The target was a protein-disulfide reductase from Nematoda.

Target sequence: MSELLAGTKLINQDSEELDAGEHLKGKVVGLYFSASWCPPCRQFTPKLTRFFDEIRKKHPEFEVVFVSRDREDGDLREYFLEHMGAWTAIPFGTPRIQELLEQYEVKTIPSMRIVKPNGDVVVQDARTEIQDKGNDPEALWEEWLAFYD

Starting minibinder sequence: GGDESDLKGFTPEQERLFWRIFDAKYDEGEERQLDKMEANGQSEDDPAAFKALKAEIYQVFLKAWAEALAEVRRRAAQ

This is the structural model for those sequences.
Amino acid sequence: MSELLAGTKLINQDSEELDAGEHLKGKVVGLYFSASWCPPCRQFTPKLTRFFDEIRKKHPEFEVVFVSRDREDGDLREYFLEHMGAWTAIPFGTPRIQELLEQYEVKTIPSMRIVKPNGDVVVQDARTEIQDKGNDPEALWEEWLAFYD
Amino acid sequence: GGDESDLKGFTPEQERLFWRIFDAKYDEGEERQLDKMEANGQSEDDPAAFKALKAEIYQVFLKAWAEALAEVRRRAAQ
């Protein structure tokens, strides 16, 4: 994603702006497609947060980019800041949000992809894998890395 | 409905089964609502259409939740 999102702005939990190309360099990136109005997204986000926190203890290269389907900035910001883990988001109104939804053919949410720097998909349905196997985070991470190469 | 307290007393296996059944039913229901909106020539950019979509999605959620609970309980009785 560092290559595909070069020139795109990200925000972190401290509301700092980041350059995606620089920030995502060397990272294993999960694209998290979600929205504040989506009930199962609200159910899944805490599970993703627990998985993210566990993985980051040994693998600081894991990063998540929230790609929002929210229709208002306030909804995006509240959901991101109050209910998500210490990862990143694409700011509301960025044209890249719609481009990513189209490129990855995201129809239903929550959805999550693990992607390479160029945007190639390593794990198509990371949401389901976290749901099923996230209670053993290290084992799931090793499965993902086996496909990453 | 839709409250995680409904899962109280499930074994870890029963809880995993619940989420897999729920996720499958919800995704199918959400897709049907999105397809219906498209077939009607409506867009999420229209505030009235989006408000209606959110209401339908919440009903899809409640139905999927209830059906997943019933299925896990039915299998537990076998």

All structures and effects on binding described here were predicted by computer rather than measured.

The first step, E30Q in helix 1 of the binder, ranked better than the starting design. Glutamate and glutamine both lay against Thr108 of the target and hydrogen-bonded to the backbone of Ile109. The neutral amide may suit this site because, unlike a carboxylate, it can donate hydrogen bonds as well as accept them. Elsewhere, binder residues Asp27, Ile57 and Tyr58 gained contacts with target Thr108, Trp37 and Pro39, respectively, while binder Trp19 lost touch with target Lys47. This variant became the template, the best design so far and the basis for further substitution.

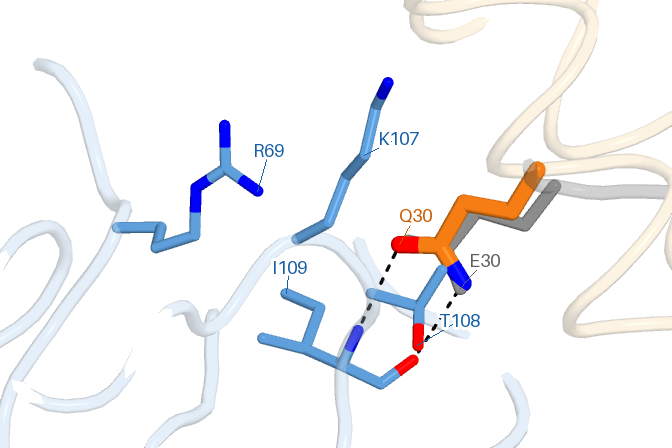
E30Q beside target Arg69, Lys107, Thr108 and Ile109, with the old side chain in gray, the new one in orange and the target's residues in blue. In every panel, a dashed line is a polar contact in that particular model; only those that persist from model to model count as bonds in the text.

Next, F61Y in helix 2 also improved the ranking. Phe61 had rested against Pro39, Pro40 and Gln43 in a helix of the target. Tyrosine preserved this packing and added a hydrogen bond to Gln43, so the gain probably came from supplying a polar partner without giving up the ring over the prolines. Tyr61 was carried forward.

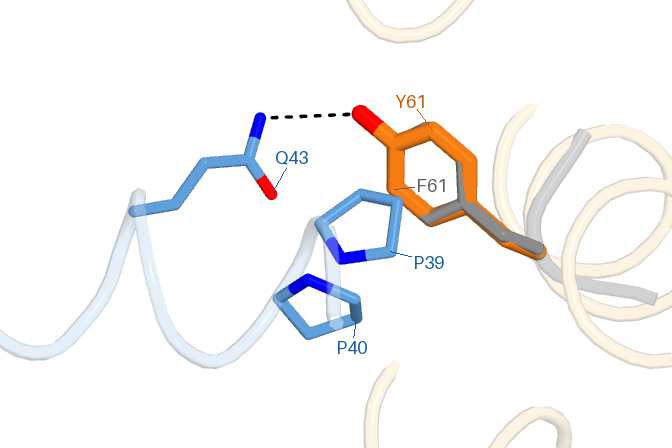
F61Y with Pro39, Pro40 and Gln43 of the target.

The helix 1 substitution W19T ranked far worse than the template and was discarded. Both tryptophan and threonine touched target Gln131, so the identity of the partner did not explain the drop. A small, branched side chain covers much less surface than an indole ring, which may have left this part of the interface poorly filled.

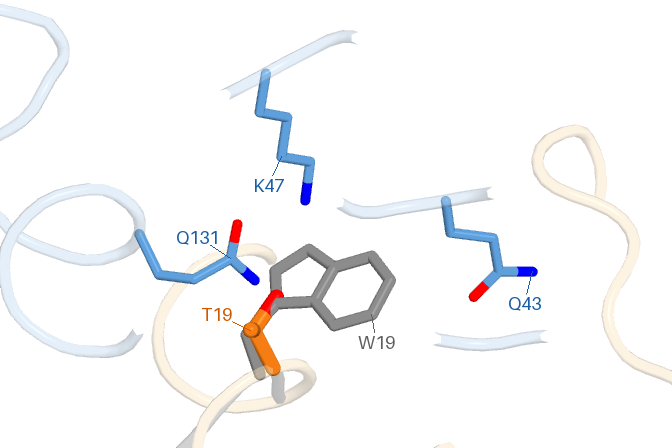
W19T and the target residues Gln43, Lys47 and Gln131.

With K54Q, in helix 2, the ranking fell sharply. Lys54 lay along Trp37 in a target loop, and glutamine remained in contact with the same residue. Lysine offers an aromatic ring both a long aliphatic chain and a positive charge, and the shorter, neutral glutamine may have been a poor substitute in either respect. The template kept its lysine.

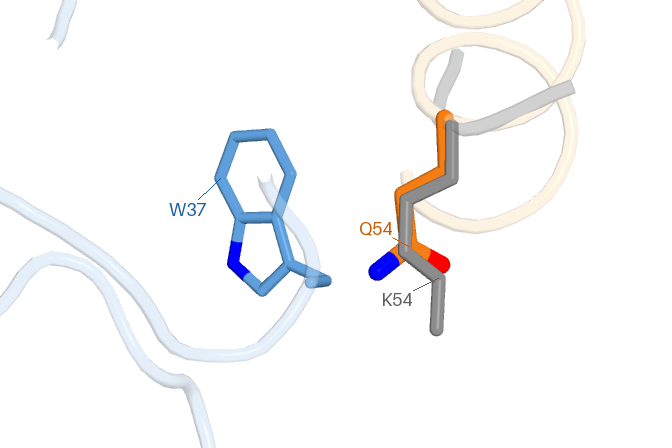
K54Q next to target Trp37.

R16F, in helix 1, produced a design that ranked worse and was not retained. Arg16 had only grazed target Asp132, whereas phenylalanine settled against it. Closer contact need not be favorable: a nonpolar ring beside a carboxylate may hinder its hydration, and the substitution also removed a complementary positive charge.

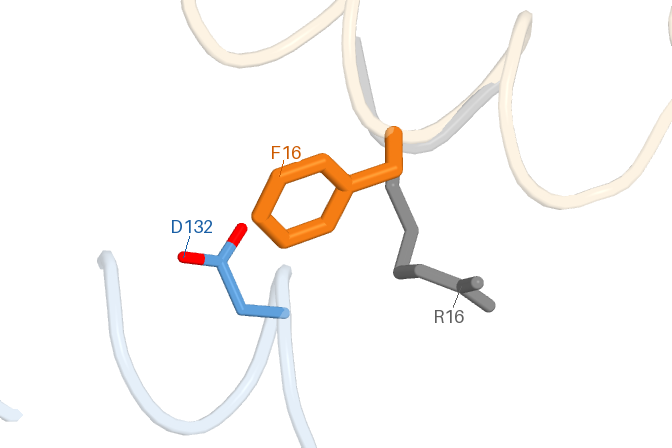
R16F shown with Asp132 of the target.

Truncating a helix 2 side chain through F50A made the design rank far worse. In the template, Phe50 contacted both Trp37 and Arg71 of the target. The alanine variant could not be placed reliably on the target, so its contacts were unknown, but a methyl group would be unlikely to fill the space left by the ring. Phe50 was kept.

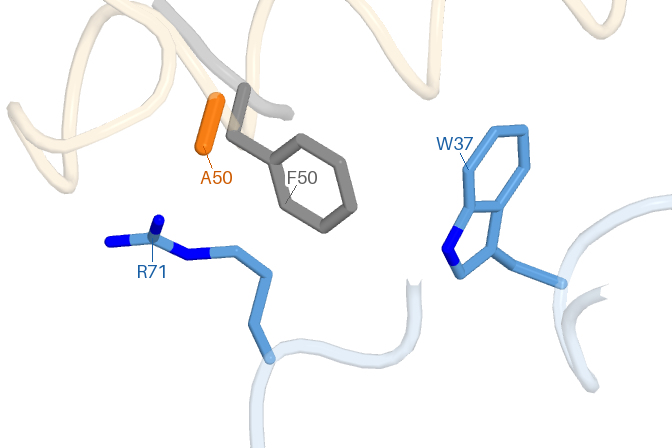
F50A alongside target Trp37 and Arg71.

The following step returned to binder position 54 with K54H, which ranked far below the template and was dropped. No dependable model of the complex was obtained to compare with the packing of Lys54 on target Trp37. Like glutamine, histidine is shorter than lysine and largely uncharged, consistent with a need for reach, positive charge or both.

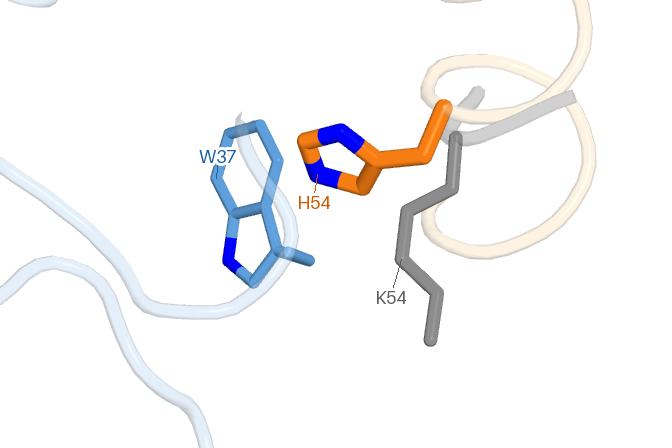
K54H with the target's Trp37.

F50L likewise ranked far worse, leaving the template unchanged. Where Phe50 had met target Trp37 and Arg71, the leucine variant gave no trustworthy arrangement to inspect. Taken with the alanine result, this suggested that hydrophobicity alone was insufficient, and that a broad aromatic face better matched the flat indole and guanidinium groups.

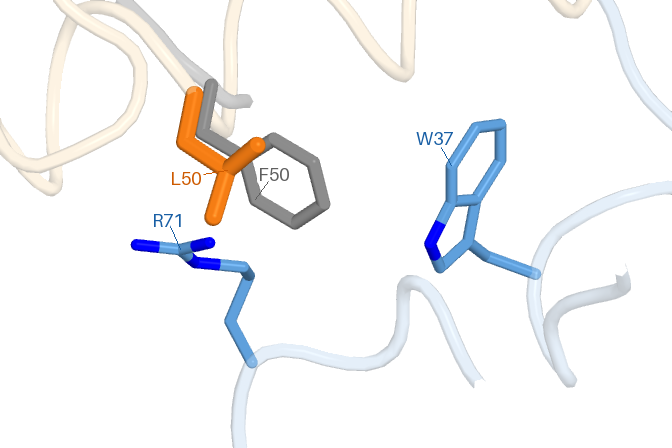
F50L and target residues Trp37 and Arg71.

In the loop between the binder's helices, E44D lowered the ranking and was set aside. Glutamate and aspartate each formed a salt bridge with target Arg69, so the contacts offered no clear explanation. Aspartate, shorter by one methylene group, may have reached the arginine with less favorable geometry.

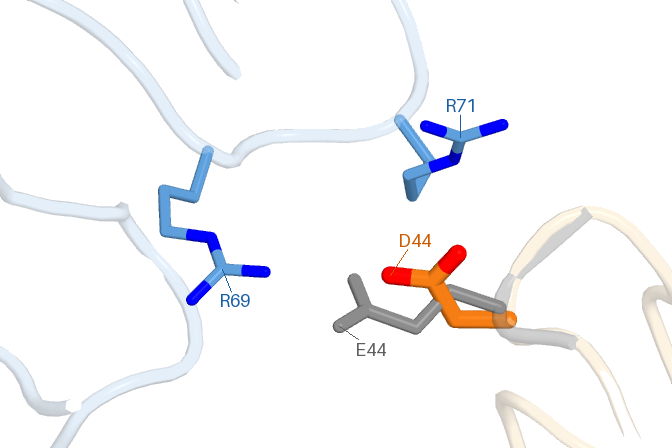
E44D with Arg69 and Arg71 of the target.

A far worse ranking followed F22W in helix 1. Phe22 had sat against target Pro40, but the position of the tryptophan variant on the target was too uncertain to assign contacts. Aromatic rings often pack well on proline, and since both residues are aromatic, the extra bulk of the indole was a plausible cause. The template retained phenylalanine.

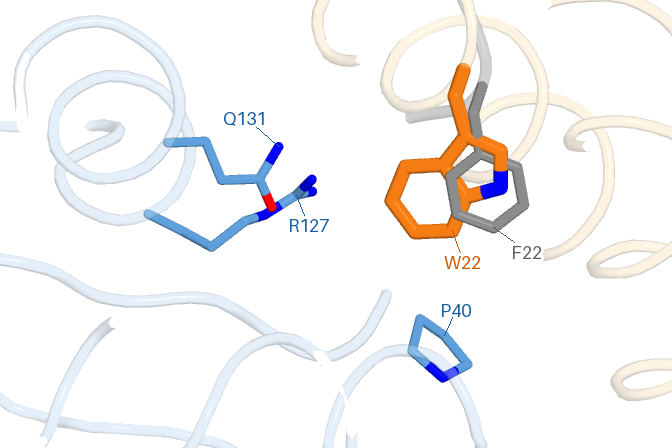
F22W shown with target Pro40, Arg127 and Gln131.

At the adjacent binder position, D23V ranked worse and was not adopted. Valine leaned on target Arg127 as aspartate had done. It did, however, place a nonpolar group in polar surroundings, and its β-branched shape is relatively unfavorable in a helix. Either property could have contributed.

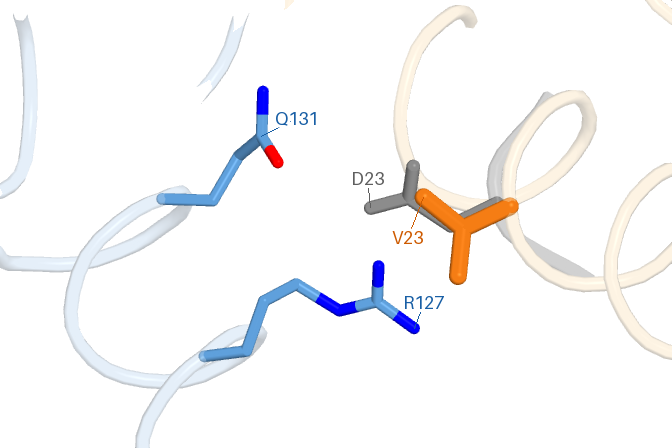
D23V beside target Arg127 and Gln131.

The design carrying W65Y, in helix 2, also ranked below the template. Trp65 made only a marginal contact with target Gln43, and tyrosine made no persistent contact with the target at all. The larger ring may have helped to cover the edge of the interface or to support the binder's own fold, although so faint a contact gave little evidence. Trp65 stayed in place.

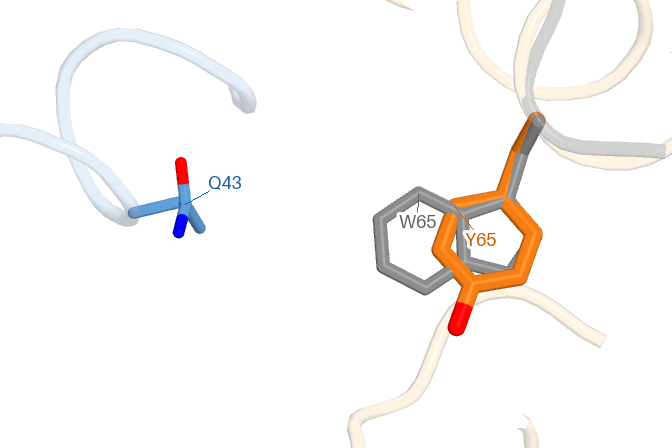
W65Y with Gln43 of the target.

Q30L caused a steep fall in the ranking and was rejected. Leucine still packed against target Thr108, but the hydrogen bond from Gln30 to the backbone of target Ile109 was gone. Glutamate and glutamine had both made this bond, and a hydrocarbon side chain may have covered a polar backbone group without offering it a partner.

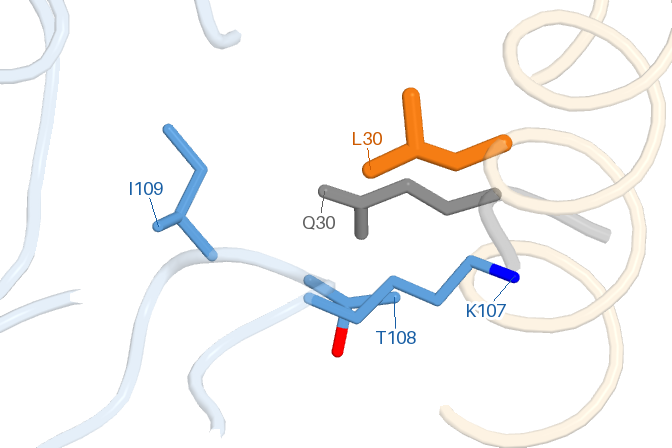
Q30L alongside target Lys107, Thr108 and Ile109.

The next substitution, Y61Q, ranked worse. Glutamine remained against target Pro39 and Pro40 but lost the packing and the hydrogen bond that tyrosine had made with Gln43. The backbone of binder Gly2 also lost its hydrogen bond to Gln43, and a new one between binder Asp23 and target Gln131 evidently did not compensate. Both aromatic residues tried at position 61 had reached Gln43, suggesting that a ring was suited to spanning this patch. The template kept Tyr61.

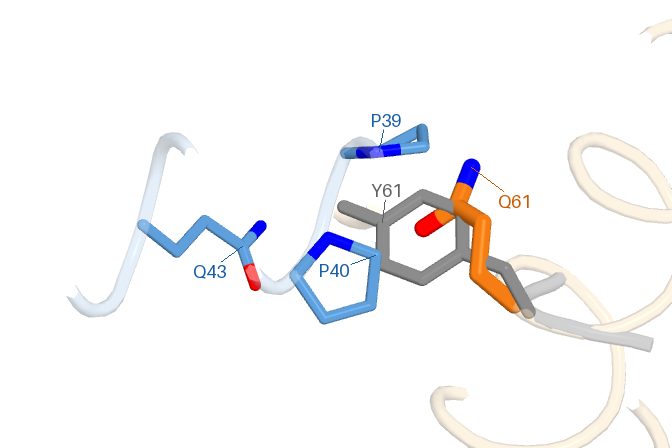
Y61Q and the target's Pro39, Pro40 and Gln43.

When binder position 23 was changed again, with D23S, the design ranked better. Serine gave up aspartate's contact with target Arg127 and hydrogen-bonded to target Gln131. Binder Trp19 meanwhile shifted from Gln131 to Gln43 and Lys47 of the target, and binder Trp65 came to rest more fully on Gln43. In view of the valine result, a small, neutral, polar residue appeared to suit the site, perhaps partly by letting the tryptophans settle differently. This variant became the new template.

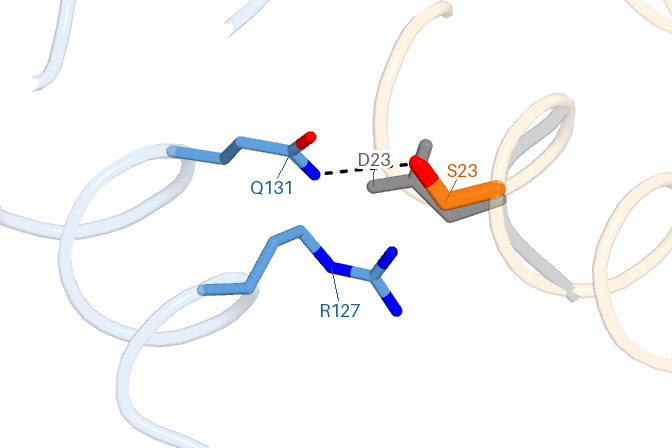
D23S with Arg127 and Gln131 of the target.

Against that template, Q30M ranked far worse and was discarded. Methionine touched target Trp37 and Ile109 as well as Thr108, and a salt bridge appeared between binder Glu4 and target Lys47. Yet, as with leucine, glutamine's hydrogen bond to the Ile109 backbone was lost. That bond seemed to matter more than wider nonpolar contact.

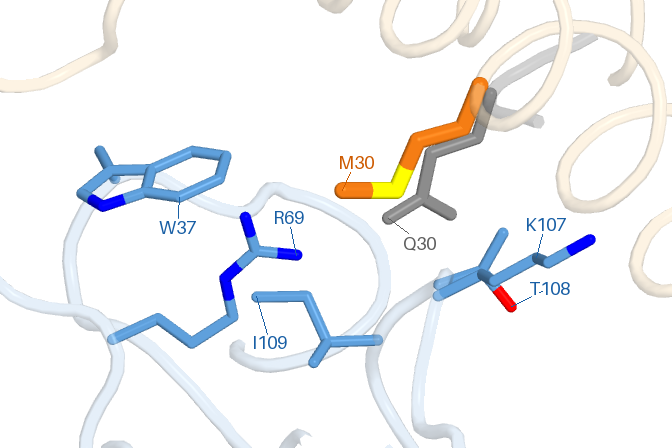
Q30M among target Trp37, Arg69, Lys107, Thr108 and Ile109.

D45T, in the binder's connecting loop, left the ranking essentially unchanged. Asp45 had formed a salt bridge with target Arg71, which threonine only brushed. The ion pair apparently contributed little overall, as can happen when water competes for charged groups. With no gain from the substitution, the template kept Asp45.

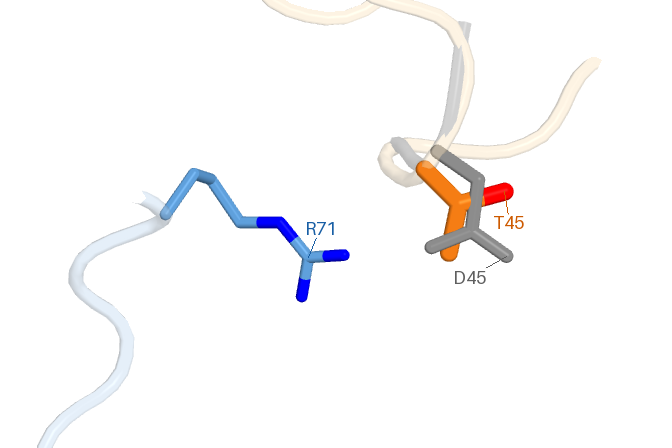
D45T next to target Arg71.

The best design overall combined E30Q, F61Y and D23S. It ranked far better than the starting design, and its interface was predicted with confidence.

Final minibinder sequence: GGDESDLKGFTPEQERLFWRIFSAKYDEGQERQLDKMEANGQSEDDPAAFKALKAEIYQVYLKAWAEALAEVRRRAAQ

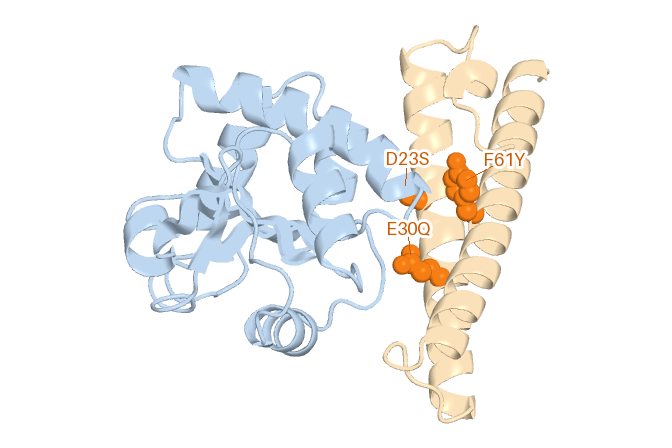
The whole final complex, with the target in pale blue, the binder in pale orange and the side chains that differ from the start as orange spheres.

Taken together, the predictions favored a binder that covered the target surface from Trp37 to Lys47 with large side chains of particular shapes. Binder Phe50 and Lys54 lay against target Trp37, Phe22 and Tyr61 covered the target's neighboring prolines, and Trp19 and Trp65 met target Gln43. Predicted binding also benefited from neutral hydrogen-bonding residues: glutamine at binder position 30 for the backbone of target Ile109, tyrosine at 61 for target Gln43, and serine at 23 for target Gln131. Among the binder's charged positions, glutamate was preferred to aspartate at 44, opposite target Arg69, whereas the salt bridge at 45 appeared dispensable.

The predictions argued most strongly against nonpolar residues at binder position 30, smaller nonaromatic residues at 19 and 50, a bulkier ring at 22, and shorter, largely neutral replacements for Lys54. Hydrophobic residues at 16 and 23, removal of the ring at 61 and a smaller ring at 65 were also disfavored. On this target, additional contact did not in itself improve predicted binding, and the favored side chains were those that matched both the shape and the polarity of the surface they faced.